The starting design is an 83-residue minibinder that lays a four-stranded sheet against DNA-3-methyladenine glycosylase I from Chloroflexota.

Target sequence: MPEMSAPEQIEPKSLGDYLEVMSKAVFQSGMSWRVVNAKWPTIREAMREFDVHAIATLSEADLEDLAQDTRVIRNRRKLAAIVSNAQRIIDLDDCRPSAKVGHIWA

Starting binder sequence: DDDDEDDEEIAKMQEEAAKEFAPSKKLSKVKDVVKLASSPDMDLYRFSLSATDNGVTSPVWFLALAIKNKDGSIEIVIFEIEN

In silico complex, binder last:
Amino acid sequence: MPEMSAPEQIEPKSLGDYLEVMSKAVFQSGMSWRVVNAKWPTIREAMREFDVHAIATLSEADLEDLAQDTRVIRNRRKLAAIVSNAQRIIDLDDCRPSAKVGHIWA
Amino acid sequence: DDDDEDDEEIAKMQEEAAKEFAPSKKLSKVKDVVKLASSPDMDLYRFSLSATDNGVTSPVWFLALAIKNKDGSIEIVIFEIEN
């Protein structure tokens, strides 16, 4: 049964794979998973194929344009969360200090 | 007794999530924990949280994404679920 299946765990090949999985979870929250999954190819296209740096640098004007774009789920708060997640992923990747273990994971 | 590590990890994720709410909200429920991604460098978890503001009876639901780093440290990112 489709409802009994958990989402398959992925083996990420890039930071973009993490962002894509996180973004799907954000879009799916509180709505039909079937709708989100059916739109996913067009969402990926509109979201720059989840290129982490491209997403992290989206401006407020870009977010407003996306919030009006029928290719995505038009929810401004979810779109902003995806940008915030991209920035956080970059920060985690950039902040891997060789000398301080706890700092890199903040 | 050697399988307690998974329960301990979930408890750590709950503790980190509770810190994100303190002191303004109280975490009340955690559910639907699932691992979305795994690599040698980090794991990604998704779960649902409910929390209540002080003096409010109706909980608000949140999506939580937890990043478990190679050293076992956990970072939580929480988003309110819109209704």
């Amino acid at each position: 049964m489709p409802e009994m299946s958990a989402p398959e765990q992925i083996e990420p090949k890039s930071l973009g794979d993490y962002l894509e999985v996180m973004s799907k979870a954000v879009f799916q929250s509180g709505m039909s998973w079937r709708v989100v999954n059916a739109k996913w190819p067009t969402i990926r296209e509109a979201m720059r194929e989840f290129d982490v740096h491209a997403i992290a640098t989206l401006s407020e004007a870009d977010l407003e344009d996306l919030a009006q774009d029928t290719r995505v789920i038009r929810n401004r708060r979810k779109l902003a969360a995806i940008v915030s997640n991209a920035q956080r992923i970059i920060d985690l990747d950039d902040c891997r200090p060789s000398a301080k273990v706890g700092h890199i994971w903040a | 007794d050697d399988d307690d590590e998974d329960d301990e990890e979930i408890a750590k994720m709950q503790e980190e999530a509770a810190k994100e709410f303190a002191p303004s909200k109280k975490l009340s429920k955690v559910k639907d924990v699932v691992k979305l991604a795994s690599s040698p460098d980090m794991d990604l978890y998704r779960f649902s949280l409910s929390a209540t503001d002080n003096g409010v009876t109706s909980p608000v639901w949140f999506l939580a994404l937890a990043i478990k780093n190679k050293d076992g440290s956990i970072e939580i990112v929480i988003f309110e679920i819109e209704n």

The binder's first strand pairs backbone to backbone with target Ile10. Its Leu44, Leu63 and Leu65 cover the target helix carrying Tyr18, Met22, Ala25 and Val26, while its Glu75 and Glu82 form salt bridges with target Arg88 and Arg77. All complexes here are models, and the binding outcomes are predicted from them, not measured. Each variant changes the binder and is compared with the working design, the best so far.

What follows from changing Leu36 to Ile, Arg46 to Tyr and Asn69 to Leu?

Prediction: The variant ranks much higher and becomes the working design. On the first strand, Ile36 keeps the backbone pairing and the contact with target Val21, and adds Pro7. On the second, Tyr46 still touches target Ala25 but also lies along Ser5 to Pro7, hydrogen bonding to the Ser5 backbone. Leu69 reaches target Arg96, where Asn had no steady partner. Wider coverage of the target's N-terminal segment may explain the gain, though no single change can be credited.

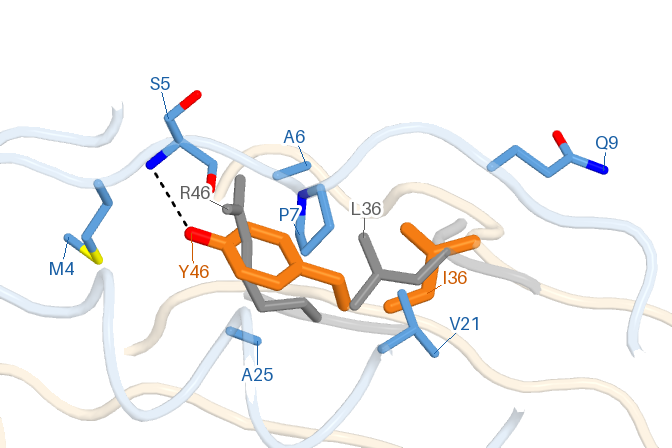
Leu36 to Ile and Arg46 to Tyr near target Ser5, Pro7, Val21 and Ala25, with old side chains gray, new ones orange and target residues blue. Here and below, any dashes link polar atoms that lie close in one sampled model; the description keeps to bonds found in a majority of the models.

How does Ile67 to Leu, on the third strand, fare?

Prediction: Computed affinity is essentially unchanged, and Ile67 stays. Both isomers rest against target Leu92, which suggests that either hydrophobic shape serves.

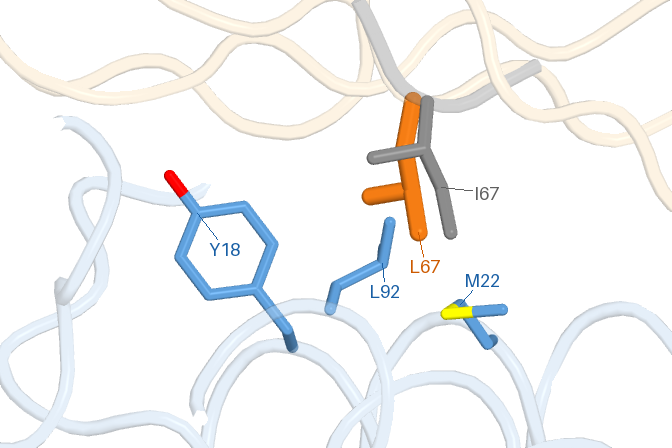
Ile67 to Leu beside target Tyr18, Met22 and Leu92.

What about Leu65 to Tyr, Phe79 to Tyr and Ile81 to Val?

Prediction: Modelled affinity falls sharply. Tyr65 keeps target Met22, adding a hydrogen bond to its backbone and a contact with Ala25, while Val81 retains the partners of Ile. On the fourth strand, Tyr79 holds target Val26 and Ala81 but loses Arg77 and Lys78, and binder Leu63 leaves Val26. The larger, more polar side chains may disturb a snug hydrophobic patch.

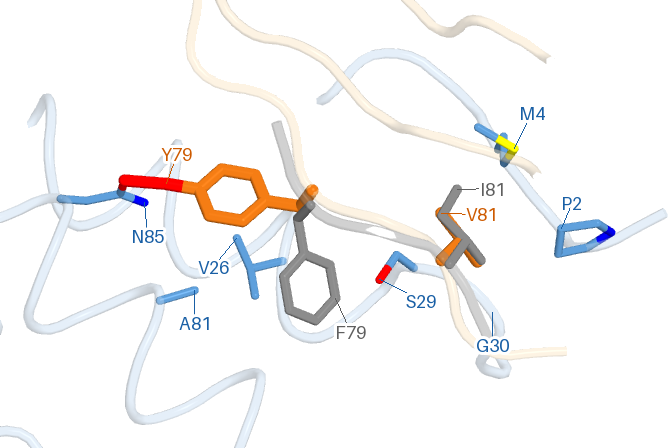
Phe79 to Tyr and Ile81 to Val among target Pro2, Met4, Val26, Ser29 and Ala81.

What happens when Leu63, on the third strand, changes to Asn?

Prediction: The variant underperforms in silico. Leu covers target Ala25 and Val26, whereas Asn touches Ser29 instead, and other binder residues lose target Met1, Met4 and Ser5. A polar amide is probably a poor match for this nonpolar surface.

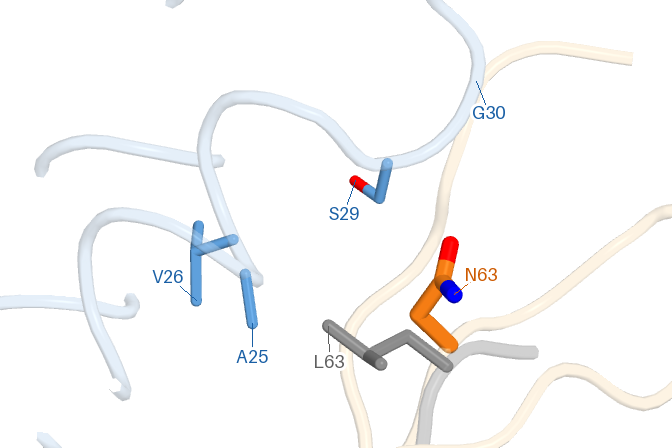
Leu63 to Asn near target Ala25, Val26 and Ser29.

What is the effect of Phe79 to Gly?

Prediction: This is expected to be a much weaker binder. The ring bridges two target helices, touching Val26 on one and Arg77, Lys78 and Ala81 on the other. Gly only grazes Ala81, and the binder shifts. A new salt bridge from binder Glu20 to target Arg88 apparently cannot replace that packing.

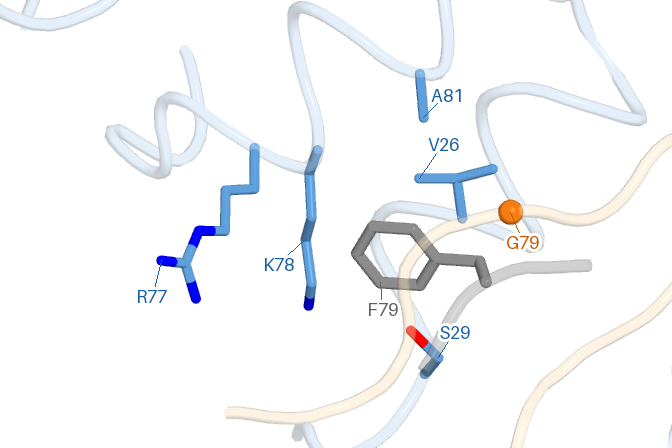
Phe79 to Gly with target Val26, Arg77, Lys78 and Ala81.

How do Ala37 to Ser, Leu63 to Met and Glu82 to Phe do together?

Prediction: The variant ranks far lower, and its placement on the target is too uncertain to read contacts from. In the working design, Ala37 nestles against target Ile10, Pro12 and Tyr18, Leu63 covers Ala25 and Val26, and Glu82 pairs with Arg77. Which change does the harm is unresolved.

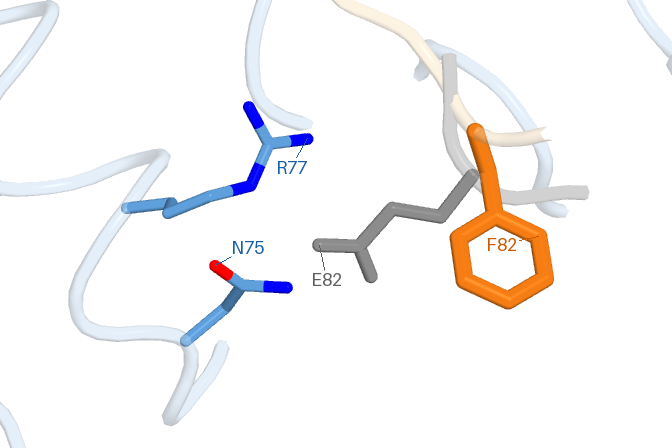
Glu82 to Phe near target Asn75 and Arg77, with the variant laid onto the working design's pose.

What does Glu75 to Arg do on the fourth strand?

Prediction: The change is expected to reduce affinity greatly. Arg still touches target Leu92, but the salt bridge with Arg88 is gone. Placing a positive charge beside another is the likely cause.

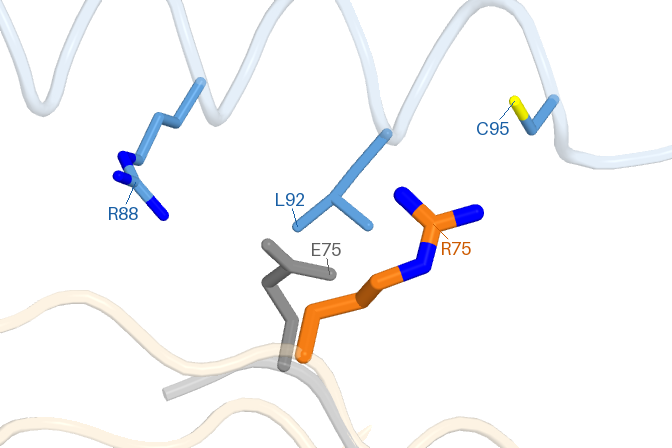
Glu75 to Arg beside target Arg88 and Leu92.

What comes of Asp41 to Glu, Tyr46 to Phe and Glu75 to Gln?

Prediction: The variant underperforms by a wide margin in silico. Loop residue 41 only brushes target Arg96 in either form. Phe46 lacks the hydroxyl that bonded to target Ser5 and lies on Met4, Ala6 and Ala25. Gln75 trades the salt bridge with target Arg88 for a hydrogen bond, and binder Leu63 slips off Ala25 and Val26. Losing the charge pair may matter here too, but it is not isolated.

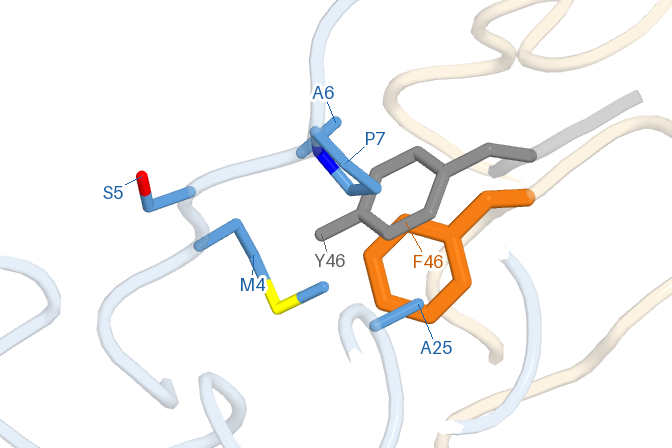
Tyr46 to Phe along target Met4 to Pro7 and Ala25.

Where do Ser39 to Gly, Tyr46 to Met and Glu82 to Pro lead?

Prediction: Computed affinity rises, and all three changes enter the working design. Gly39 gives up hydrogen bonding to target Tyr18. Met46 exchanges the bond to target Ser5 for nonpolar contact with Met4 and Ala6, and Pro82 leaves the Arg77 salt bridge to rest on Lys78. Binder Lys35 and Ser38 regain their hold on target Gln9 and Ile10. The contacts do not clearly explain the gain, but the lost polar bonds appear dispensable in this combination.

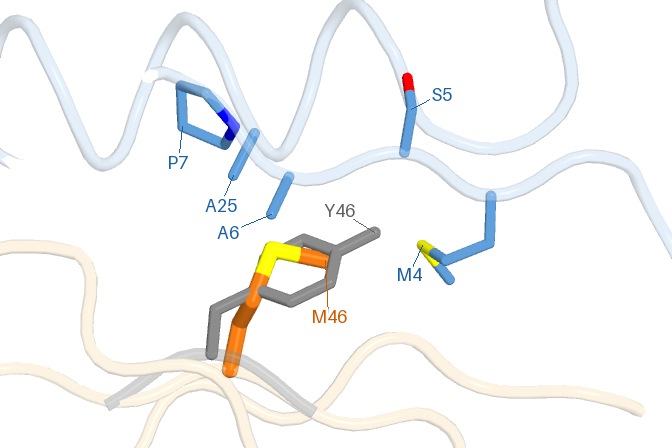
Tyr46 to Met along target Met4 to Pro7 and Ala25.

How does Leu63 to Arg compare?

Prediction: Modelled affinity drops steeply. Leu now touches target Met4, Ala25, Val26 and Ser29, while Arg merely skims Ser5 and Ser29. Other binder residues lose target Met1, Met4 and Pro7. A long, charged side chain seems to unsettle the spot where the N-terminal segment meets the helix.

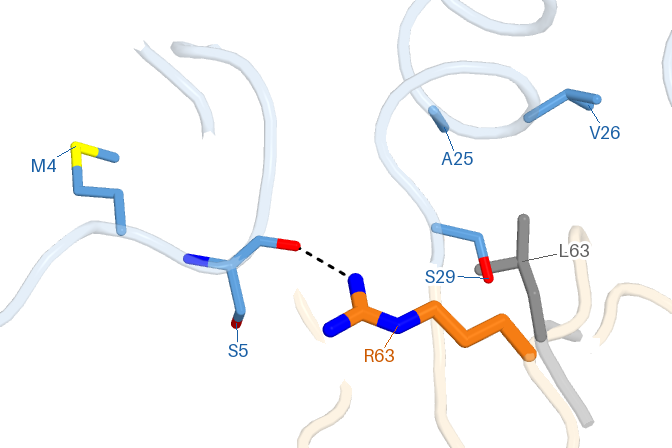
Leu63 to Arg among target Met4, Ser5, Ala25, Val26 and Ser29.

What results from Asp3 to Glu, Ala18 to Val and Leu63 to Asn?

Prediction: A much weaker binder is expected. Positions 3 and 18, in the binder's helix, make no steady target contact before or after. Asn63 hydrogen bonds to target Ser29 but abandons Met4, Ala25 and Val26. That fits its earlier result, though the helix changes could contribute indirectly.

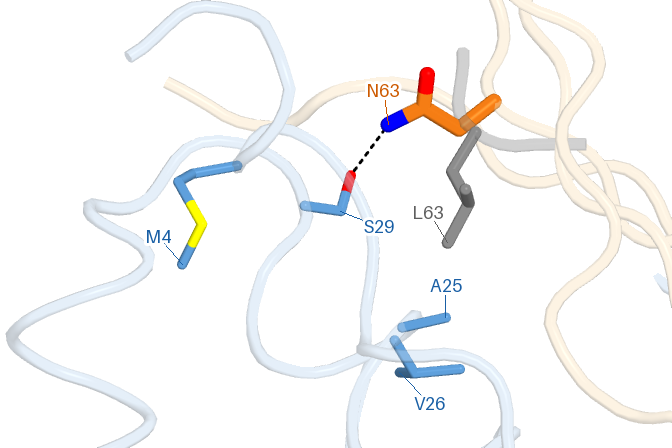
Leu63 to Asn near target Met4, Ala25, Val26 and Ser29.

What if Ser38 to Lys accompanies Leu63 to Asn and Phe79 to Gly?

Prediction: The variant ranks lower. Lys38 preserves the bond to target Ile10, which uses only backbone atoms. Asn63 again trades packing for a hydrogen bond to target Ser29, and Gly79 has no steady partner. The contacts leave unclear why the decline is milder than for Phe79 to Gly alone, made on an earlier working design.

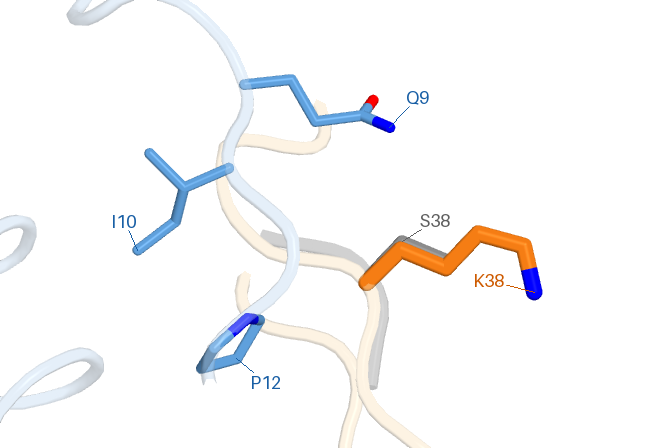
Ser38 to Lys beside target Gln9, Ile10 and Pro12.

How does a variant with Leu65 to Ala, Glu75 to Met and Phe79 to Gln perform?

Prediction: It underperforms in silico, with the binder repositioned. Ala65 no longer reaches target Met22, Met75 cannot pair with Arg88, and Gln79 hydrogen bonds to Asn85 in place of the ring's packing. Any of these losses could contribute.

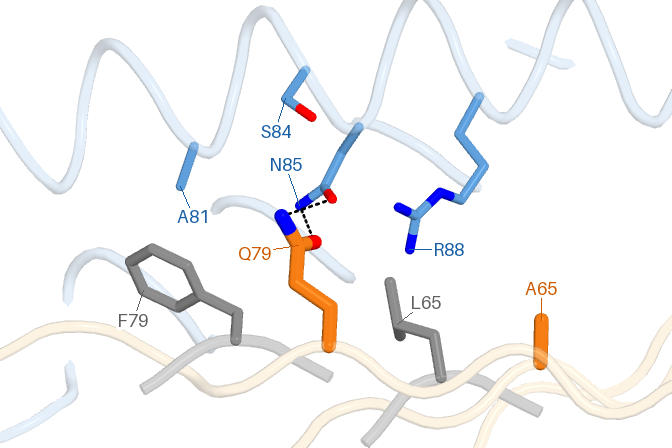
Phe79 to Gln and Leu65 to Ala with target Ala81, Asn85 and Arg88, the old binder laid onto the new pose.

What is the outcome of Phe79 to Ser?

Prediction: Computed affinity falls a long way. Ser makes no steady contact where the ring touched target Val26, Arg77, Lys78 and Ala81, and binder Leu44 also loses target Tyr18. As with Gly, the side chain is probably too small to span the helices.

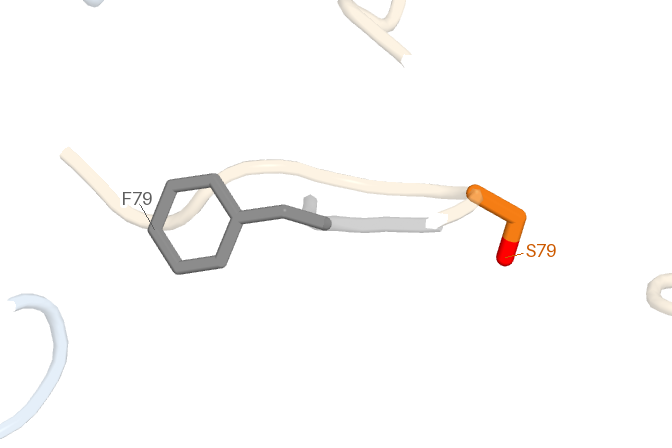
Phe79 to Ser, with the old binder laid onto the new pose and no target residue near enough to draw.

What do Asp41 to Ser, Leu63 to Lys and Ile81 to Met bring?

Prediction: The variant ranks much lower and sits differently. Ser41 loses the salt bridge that Asp now makes with target Arg96. Lys63 only brushes target Ser29, echoing Arg at this position, and loop residue Met81 lets go of Pro2, Met4 and Ser29. Both charge pairing and hydrophobic cover are reduced, so the cause may be shared.

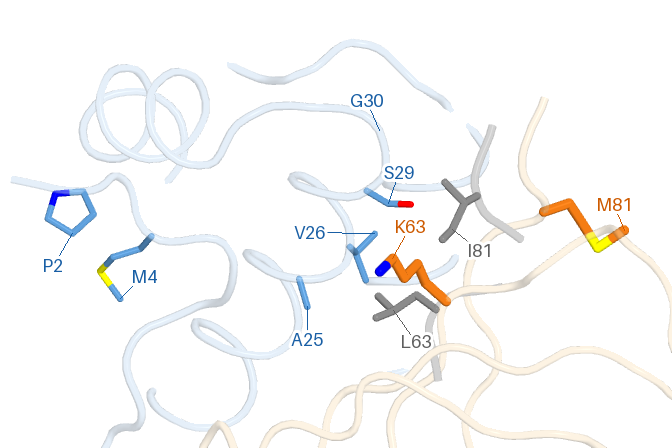
Ile81 to Met and Leu63 to Lys near target Pro2, Met4, Val26 and Ser29.

What happens with Lys70 to Trp, in the loop after the third strand?

Prediction: The change is expected to enhance affinity and joins the working design. Lys has no steady partner, whereas Trp lies against target Cys95, Arg96 and Pro97, and neighboring binder Leu69 gains target Leu92. The broad ring probably helps by burying surface at the interface's edge, and removing a positive charge near Arg96 may also help.

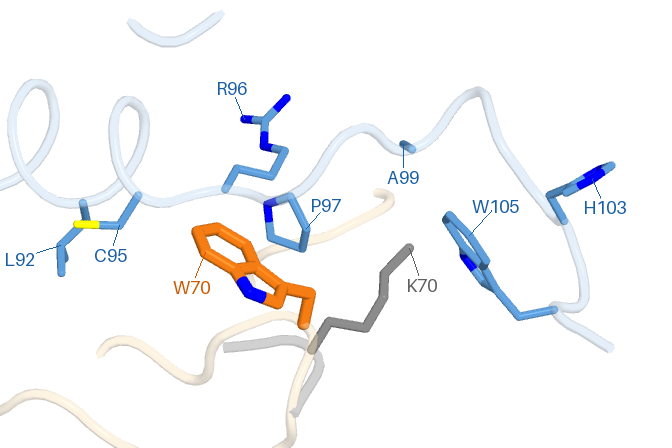
Lys70 to Trp beside target Cys95, Arg96 and Pro97.

How do Ile67 to Leu, Ile78 to Val and Phe79 to Gly fare?

Prediction: The variant is expected to bind far more weakly. Leu67 moves from target Leu92 to Met22, and Val78 gains contact with Ala81 and a backbone hydrogen bond to Asn85, where Ile had no steady contact. Gly79 only grazes target Val26. Given the earlier single changes, the missing ring is the likeliest cause.

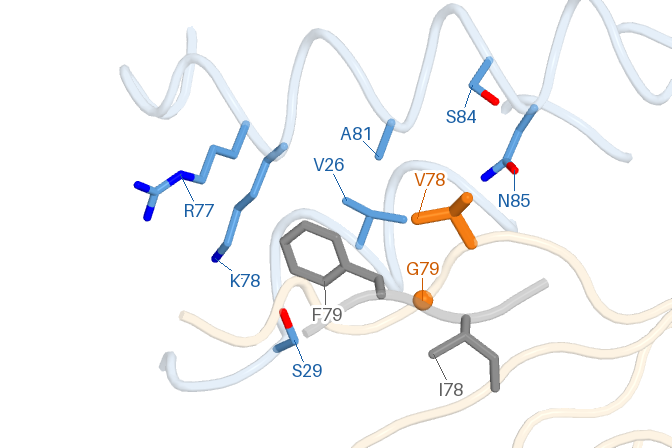
Phe79 to Gly and Ile78 to Val near target Val26, Ala81 and Asn85.

The best design overall is the Trp70 variant, which ranks far above the start and has a confidently predicted interface. It carries Leu36 to Ile, Ser39 to Gly, Arg46 to Met, Asn69 to Leu, Lys70 to Trp and Glu82 to Pro.

Final binder sequence: DDDDEDDEEIAKMQEEAAKEFAPSKKLSKVKDVVKIASGPDMDLYMFSLSATDNGVTSPVWFLALAIKLWDGSIEIVIFEIPN

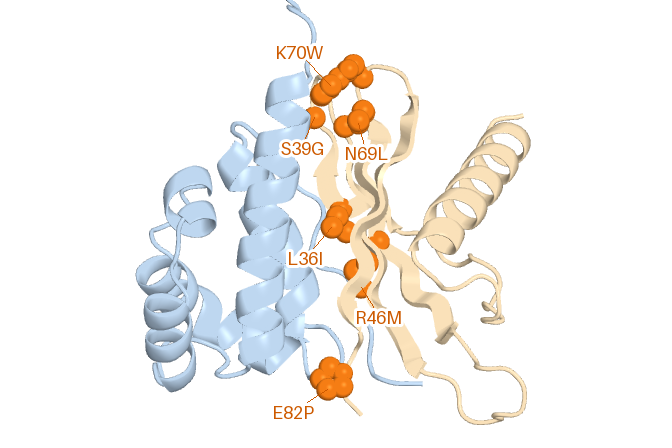
The final complex, with the target pale blue, the binder pale orange and side chains that differ from the start as orange spheres.

For this target, the predictions favor a hydrophobic sheet face with well-placed acidic residues at its edge. Single changes give the clearest support to binder Phe79 between the target's helices, Leu63 over target Ala25 and Val26, Glu75 opposite target Arg88, and Trp70 against target Cys95 to Pro97. Binder position 67 accepts Ile or Leu beside target Leu92.

With less direct evidence, the models favor keeping the strand pairing with target Ile10, binder Leu44 and Leu65 on target Met22, and binder Asp41 near target Arg96. They also favor nonpolar side chains at binder positions 36, 46, 61 and 81 along the target's N-terminal segment. They disfavor small residues at 79, polar or positive ones at 63, a positive charge at 75, and giving up the packing at 63 or 79 for a lone hydrogen bond.